Binder substitutions against a Bilophila cupin protein

The target is the (S)-ureidoglycine aminohydrolase cupin domain-containing protein from Bilophila.

Target sequence: MDTGLIFLGTEQAVEHVPGRPEHVLDGDPLTNVWRNAVHPSGKMHAGVWDCRAGAFELPCHASTELCVITEGSAEIEDAQGRKTLVKPGDAFIIPQGSRTVWRIEEYVKKYYLCVLDLED

Starting minibinder: NMKEKFEKAEKLSKGFLKKAEKLYKKYNKGDNKKIEKLYKKARRKLKKEYLIYYIDIQYGINDEENYIKKSEEILEEAEEEFKKAQ

Modelled complex:
């Protein structure tokens, strides 16, 4: 491939890592990350993430994250208890420091781009 | 918990940066600009690996052993480069 473009997708991932959220609230929400790009500084990451049915909490998001839902759905609850259903085609930003709860009835997949602001 | 994992990751990162500094001081007995450039390169690599691991913790990817291994490899490569440049 002669292009300078870096495509997001599971087939073009340079690394694939399975996981499981630490703060599980229900079910068994197994995850996968397909890493497509990491900026040389380490402060910007992009790829694909998916999650099986279940619920989990992220008490303090480590980065500001652009999410674009590509498959399935999730309900995301913010720190004020506001619940938002996200579905394919939705794009949103989760600010660094946010607290969220994710509830997934069946499955969800997204593109992500994370920007980490950890200065000296 | 997740807070403890982030704190441990930061402590490990500070330790690796300190080890890189000690290696730099050991080999940079004069004002050797090539060794200084190599030292700055090693620091950037160590910080990059830390930030990759830092985000991975959030995604439930708790591969501390791999983070440590990659960071130790960076230090080993840096020392070899310092030896050649001194």
């Amino acid at each position: 491939m002669d292009t300078g473009l870096i495509f997001l997708g599971t087939e073009q991932a340079v690394e694939h890592v399975p996981g499981r959220p630490e703060h599980v609230l229900d079910g068994d929400p197994l995850t996968n990350v397909w890493r497509n790009a990491v900026h040389p500084s380490g402060k910007m990451h992009a790829g694909v993430w998916d999650c099986r049915a279940g619920a989990f909490e992220l008490p303090c998001h480590a980065s500001t994250e652009l999410c674009v839902i590509t498959e399935g759905s999730a309900e995301i609850e913010d720190a004020q208890g506001r619940k938002t259903l996200v579905k394919p085609g939705d794009a949103f930003i989760i600010p660094q420091g946010s607290r969220t709860v994710w509830r997934i009835e069946e499955y969800v997949k997204k593109y992500y781009l994370c920007v980490l602001d950890l200065e000296d | 918990n997740m807070k403890e994992k982030f704190e441990k990751a930061e402590k490990l990162s500070k330790g690796f940066l300190k080890k890189a500094e000690k290696l730099y001081k050991k080999y940079n007995k004069g004002d050797n600009k090539k060794i200084e450039k190599l030292y700055k390169k090693a620091r950037r690599k160590l910080k990059k690996e830390y930030l990759i691991y830092y985000i991975d913790i959030q995604y439930g990817i708790n591969d501390e052993e791999n983070y440590i291994k990659k960071s130790e490899e960076i230090l080993e490569e840096a020392e070899e480069e310092f030896k050649k440049a001194q």

Nothing here is measured in a laboratory; every structure and outcome is a computed prediction.

What does Q58V do to complex formation with the target? Complex formation is predicted to be disfavoured. Q58, in the binder's second helix, rests against target H61 and A62 and hydrogen-bonds to the backbone of A62. The mutant cannot be placed reliably, but valine's short, nonpolar side chain cannot make that bond, a likely reason for the loss. The starting design remains the template, the best design so far and the basis for further substitutions.

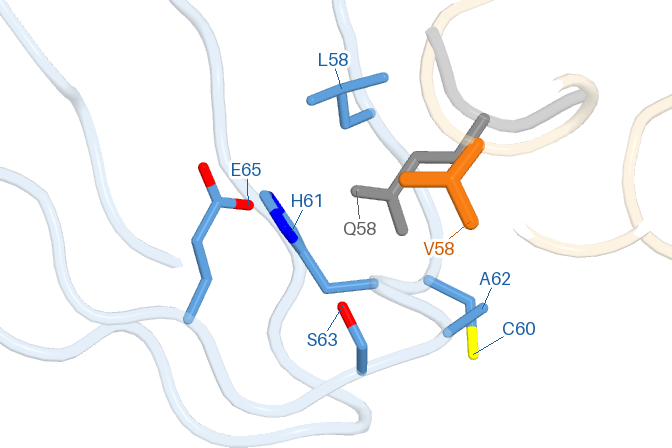
Q58V, with the old side chain in gray, the new one in orange and target residues including H61, A62 and E65 in blue. Each close-up shows one of several predicted models, with close polar atoms joined by dashes; the text goes by what most predictions agree on, which may be fewer bonds.

Does L51Y + I55V improve recognition of the target? Yes, predicted recognition improves. Both positions lie in the second helix. Tyrosine keeps leucine's contacts with target G42, K43 and L116 and adds L118, while valine keeps target H45 and L116 and adds C114. Binder M2 also gains contact with target P59. Broader nonpolar packing may explain the gain, though neither substitution can be credited alone. Both enter the template.

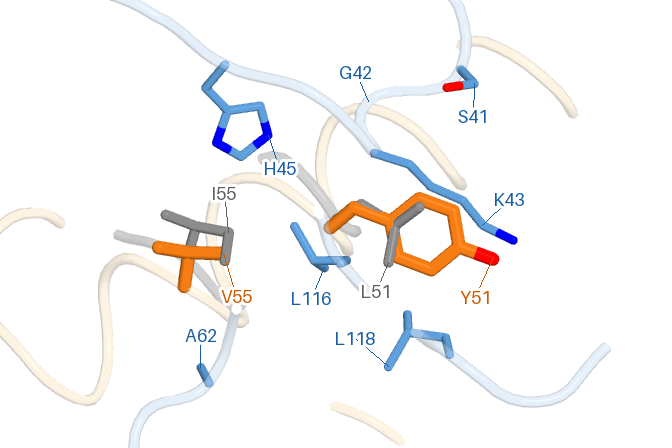
L51Y + I55V beside target G42, K43, H45, L116 and L118.

Does the Q58I + I61T mutant bind more tightly or more loosely than the template? More loosely, the prediction says. In the template, Q58 hydrogen-bonds to the backbone of target A62, and I61, in the loop after the second helix, touches target V17 and V33. Losing that bond or making the loop contact more polar could each be costly, but the mutant's placement is too uncertain to tell. Neither is kept.

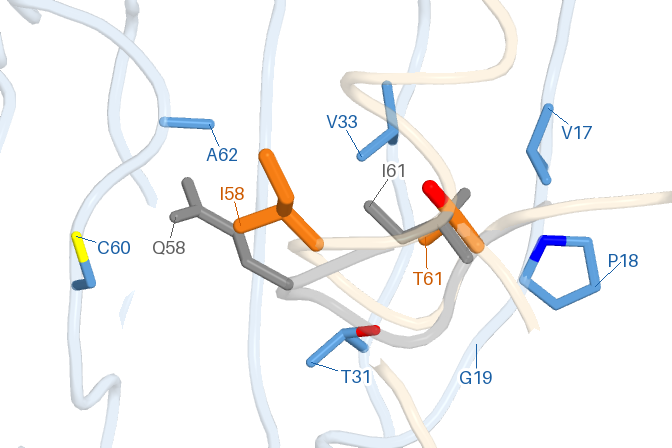
Q58I + I61T with target V17, V33, C60 and A62.

How does Q58H affect complex formation? It is predicted to leave it about the same. Histidine retains glutamine's packing against target L58, H61 and A62, and exchanges the hydrogen bond to A62 for bonds to target H61 and the backbone of C60. This suggests that the position needs a suitably sized polar group, with some freedom in its partner. The template keeps Q58.

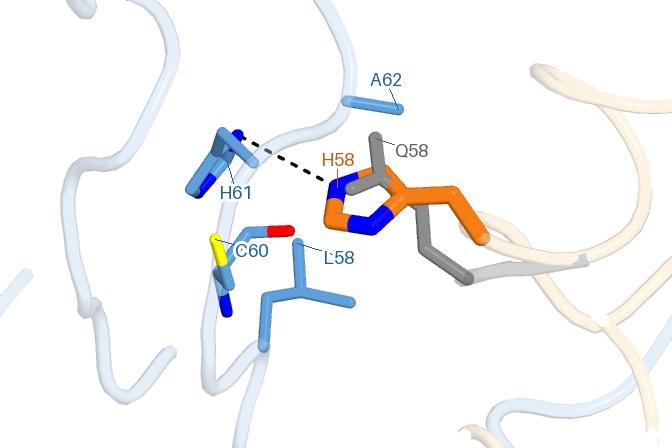
Q58H against target L58, C60, H61 and A62.

Is the target recognised better with K48R? No, predicted recognition is essentially unaffected. Lysine, in the second helix, touches target V38 and G42. Arginine carries the same charge and also reaches target P40, an addition apparently too small to matter. The template is unchanged.

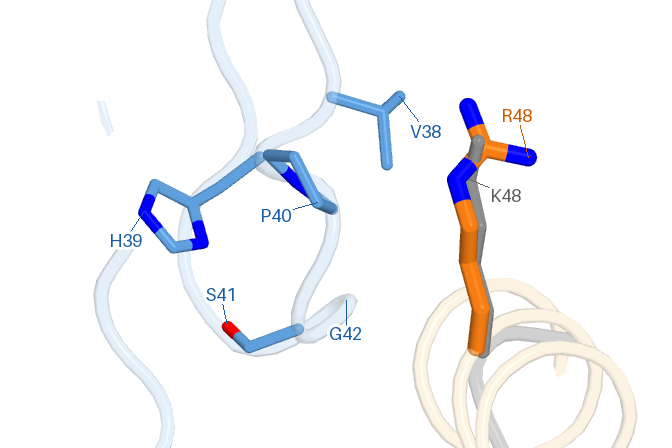
K48R alongside target residues V38 to G42.

Would you expect tighter or looser binding from Q58W + Y59W + G60D? Far looser binding is predicted. At the end of the template's second helix, Q58 hydrogen-bonds to the backbone of target A62 and Y59 to target E65, while loop residue G60 grazes target G19 and R20. The mutant has no dependable modelled arrangement. Two bulky rings may crowd the site, and aspartate may restrict the loop, but the effects cannot be separated. All three are dropped.

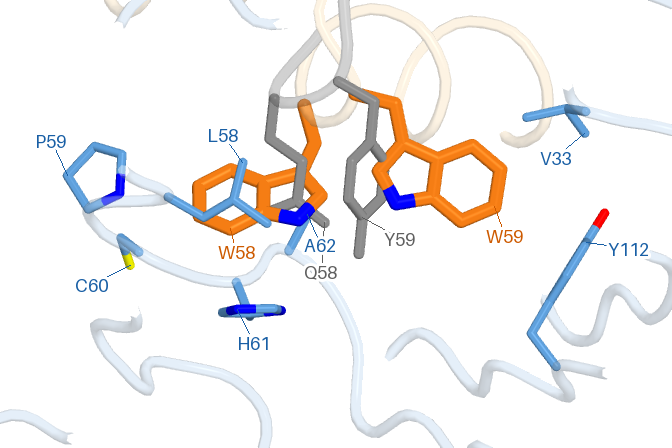
Q58W and Y59W among target V33, L58, H61, A62 and Y112.

What happens to complex formation with K47H? No appreciable change is predicted. K47, in the second helix, has no persistent partner on the target. Histidine touches D120 at the end of the target chain, where flexibility may limit the value of a contact. K47 stays.

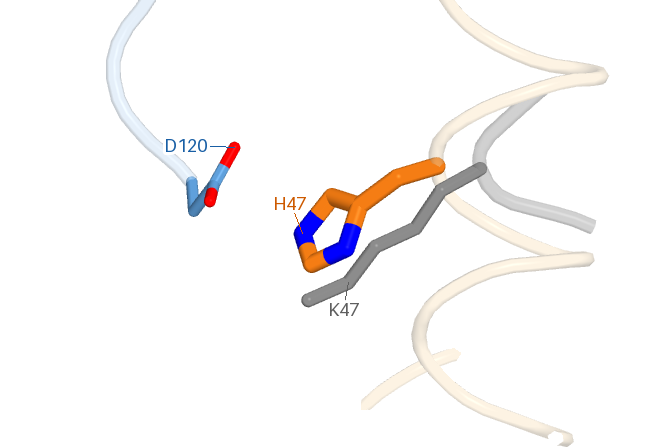
K47H near target D120.

Does K5H confer better recognition? No, recognition is expected to stay level. In the binder's first helix, K5 lies against target E22 and forms a salt bridge with it. Histidine offers a hydrogen bond to the same residue, so one polar interaction seems to stand in for another. The template retains K5.

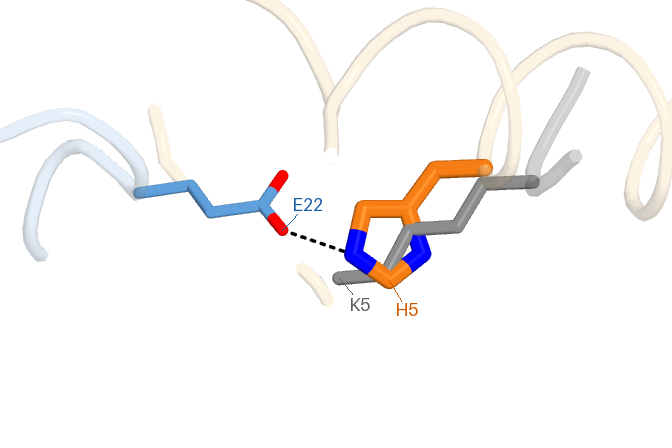
K5H next to target E22.

Does K48R + Y54L tighten or loosen binding? Neither; the mutant is predicted to bind about as well. Arginine adds contacts with target P40 and S41 and a hydrogen bond to the backbone of H39. Further along the second helix, Y54 spans target A62, L116 and L118, whereas leucine reaches only L116. Binder Y51 also loses target L118. Gains and losses may cancel, or both may be small. The pair is set aside.

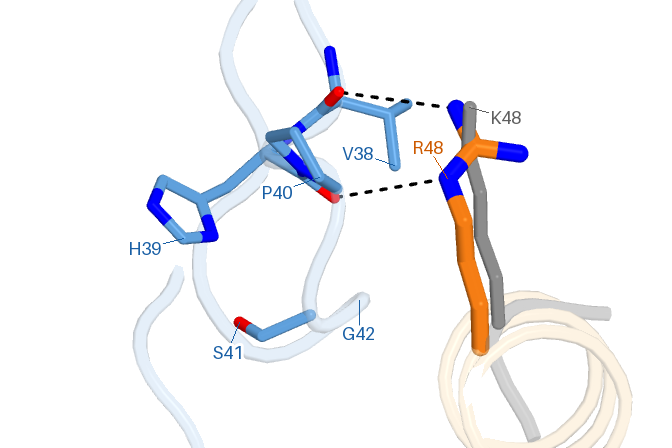
K48R with target V38, H39, P40, S41 and G42.

What would you predict for complex formation with K3L + F6Y + K48R? It is predicted to be strongly favoured. In the first helix, K3 has no lasting target contact, whereas leucine meets target C60. Tyrosine keeps phenylalanine's contact with target A62, and also touches C60 and hydrogen-bonds to its backbone. Arginine bonds to the backbones of target V38, H39 and P40, which lysine does not. Since K48R alone changes little, the first-helix substitutions probably matter, perhaps in concert with it. All three join the template.

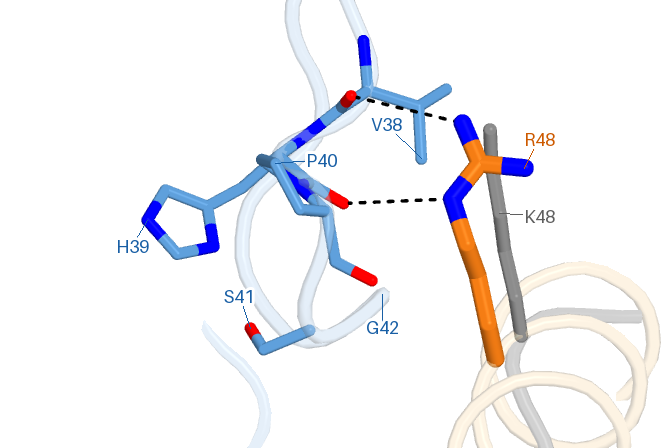
K48R beside the target stretch from V38 to G42.

Does L3P + Y50H + Q58L improve recognition? No, predicted recognition worsens sharply. Proline touches target P59 instead of C60 and may distort the first helix. In the second helix, histidine gives up tyrosine's contact with target L118. Leucine at 58 touches only target H61, losing glutamine's hydrogen bonds to target E65 and the A62 backbone. Binder Y59 gains target Y112, but Y51 and V55 lose some packing. Any of the losses could contribute, and the template stands.

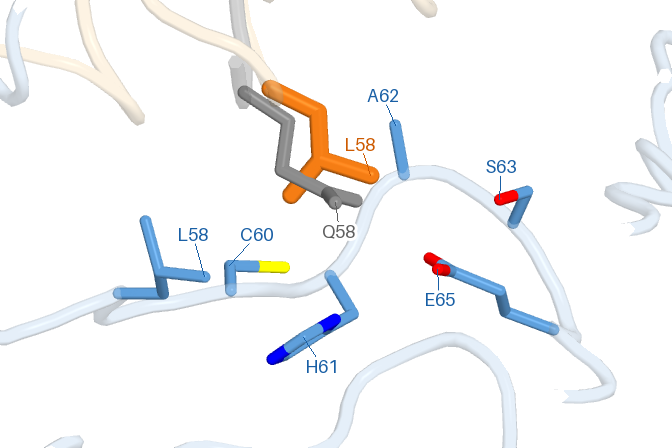
Q58L among target L58, H61, A62 and E65.

Is binding tighter or looser with N1S + S13A + Y54L? Neither, as modelled. The binder's first residue bonds to target E22 through its backbone, which serine does equally well, and position 13 in the first helix makes no regular target contact either way. Leucine at 54 again loses target A62 and L118, and contacts shift elsewhere. This template appears to tolerate those changes, but none is adopted.

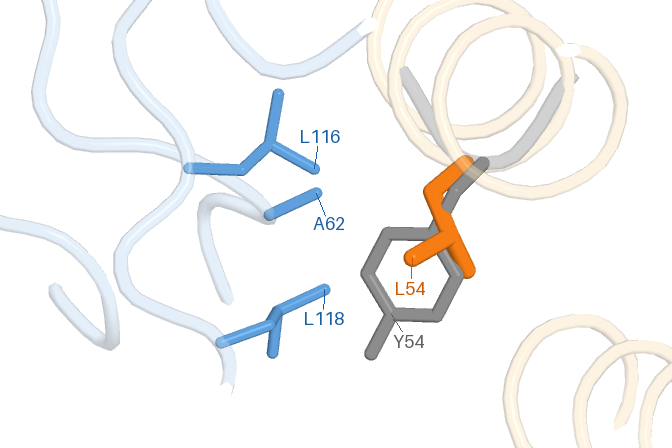
Y54L with target A62, L116 and L118.

How does complex formation respond to Y51R? It is predicted to be favoured. Arginine keeps tyrosine's contacts with target G42, K43 and L116, loses L118 and bonds to the backbone of S41. It also replaces a hydrogen bond to target D120 with a salt bridge. Binder K47 and Y50 now engage D120 too, and binder Y59 bonds to target K110. The charge pairing and its accompanying contacts plausibly outweigh repulsion from nearby target K43. R51 enters the template.

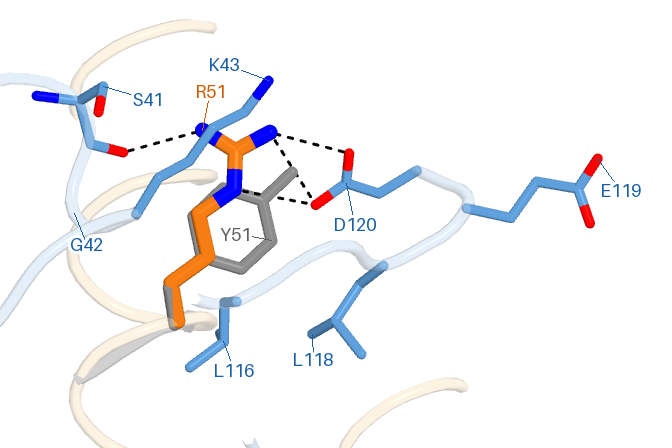
Y51R among target S41, K43, L116 and D120.

Does K47H improve recognition on this template? No, computed recognition hardly moves. Lysine now hydrogen-bonds to the backbone of target D120. Histidine also bonds to that residue and rests against it, while binder Y50 loses touch with it. The exchange looks roughly even, and K47 remains.

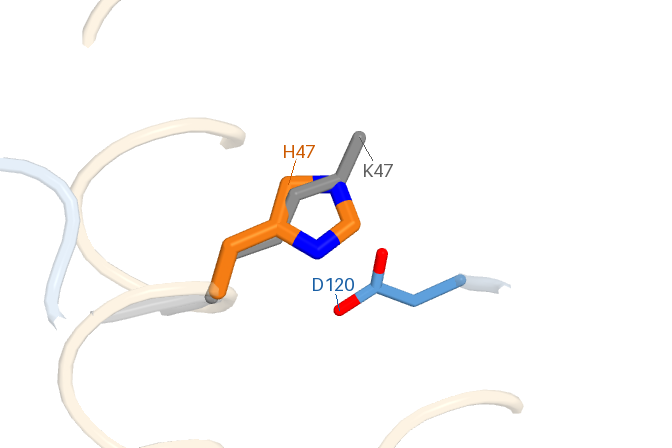
K47H beside target D120.

Does Y54L on its own make binding tighter or looser? Looser, by prediction. Tyrosine here touches target A62 and L118, and leucine only L116. Binder Y50 also loses target L118 and D120, and binder K47 its bond to D120, although binder L3 and Q58 gain contacts. Because Y54L is tolerated in the earlier combinations, its cost seems to depend on context, perhaps on the D120 contacts that accompany R51. The template keeps Y54.

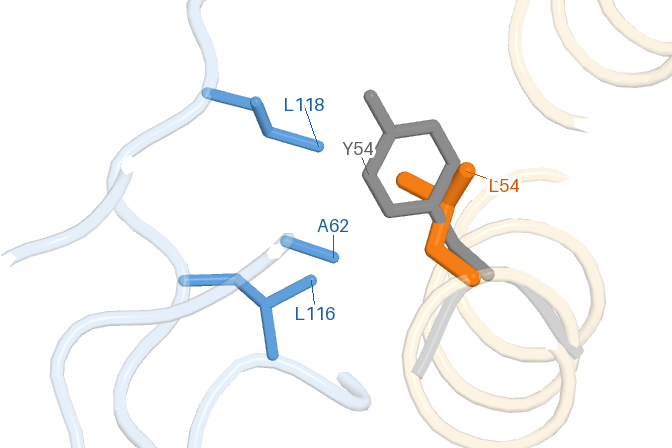
Y54L facing target A62, L116 and L118.

What is the effect of K5G + R51Q on complex formation? It is predicted to be disfavoured. K5 only brushes target E22 here; glycine loses that contact and may destabilise the first helix. Glutamine hydrogen-bonds to the backbones of target S41 and L118 but cannot form arginine's salt bridge with D120. Binder K47 shifts from target D120 to D117 and L118, and binder Y59 loses target K110. Either substitution could be responsible, and neither is kept.

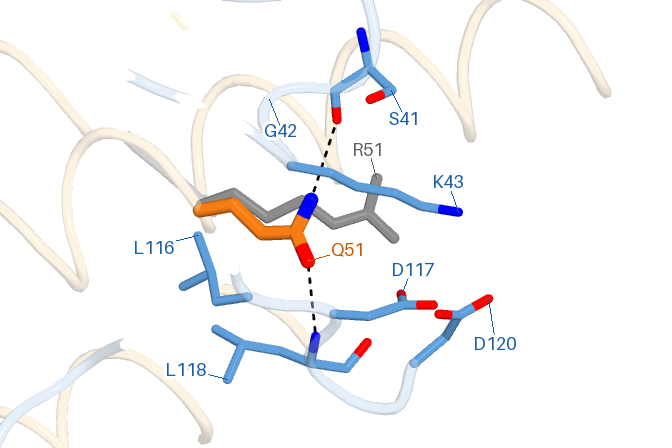
R51Q with target S41, G42, L116, L118 and D120.

Does N62G confer improved recognition? Yes, recognition is predicted to improve. Neither asparagine nor glycine, in the loop after the second helix, makes sustained contact with the target, and binder G60 even loses a backbone hydrogen bond to target R20. The contacts do not explain the gain, though glycine may let the loop turn more easily. G62 is carried forward.

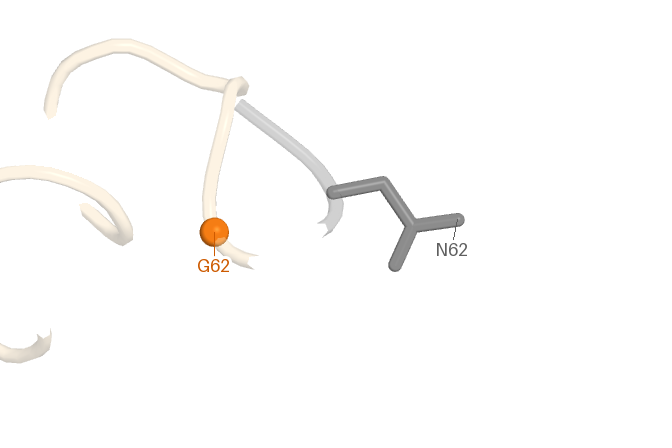
N62G in the binder, with no target residue close enough to be drawn.

The best design overall carries K3L + F6Y + K48R + L51R + I55V + N62G relative to the start. It is predicted to bind far better, and its interface is modelled with confidence.

Final sequence: NMLEKYEKAEKLSKGFLKKAEKLYKKYNKGDNKKIEKLYKKARRKLKREYRIYYVDIQYGIGDEENYIKKSEEILEEAEEEFKKAQ

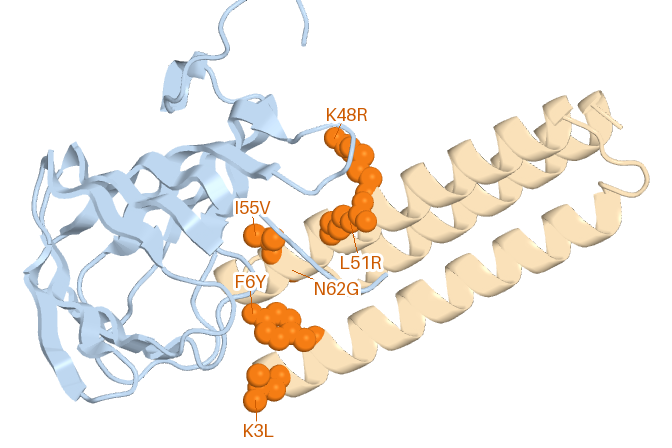
The final complex, with the target in pale blue, the binder in pale orange and side chains that differ from the start as orange spheres.

So what does this target want from a binder? The predictions favour a second helix that lays nonpolar I52 and V55 across target V38, H45, C114 and L116, with aromatic Y50 and Y54 reaching target L118. Polar contacts surround this patch. Binder position 58 suits glutamine or histidine, which hydrogen-bond to the target's C60 to A62 loop, and position 51 does best with arginine facing target D120. Binder R48 bonds to the backbone of target P40, D56 pairs with target R35, and Y59 bonds to target E65 and K110.

The predictions also favour the combination that brings binder L3 and Y6 against target C60, and glycine at binder position 62, while positions 5 and 47 accept histidine without benefit. They argue against a nonpolar side chain at binder position 58 and against shrinking Y54 to leucine once R51 is present. With less certainty, since these come only in combinations, they also discourage proline or glycine early in the first helix, glutamine in place of R51, and paired tryptophans at 58 and 59.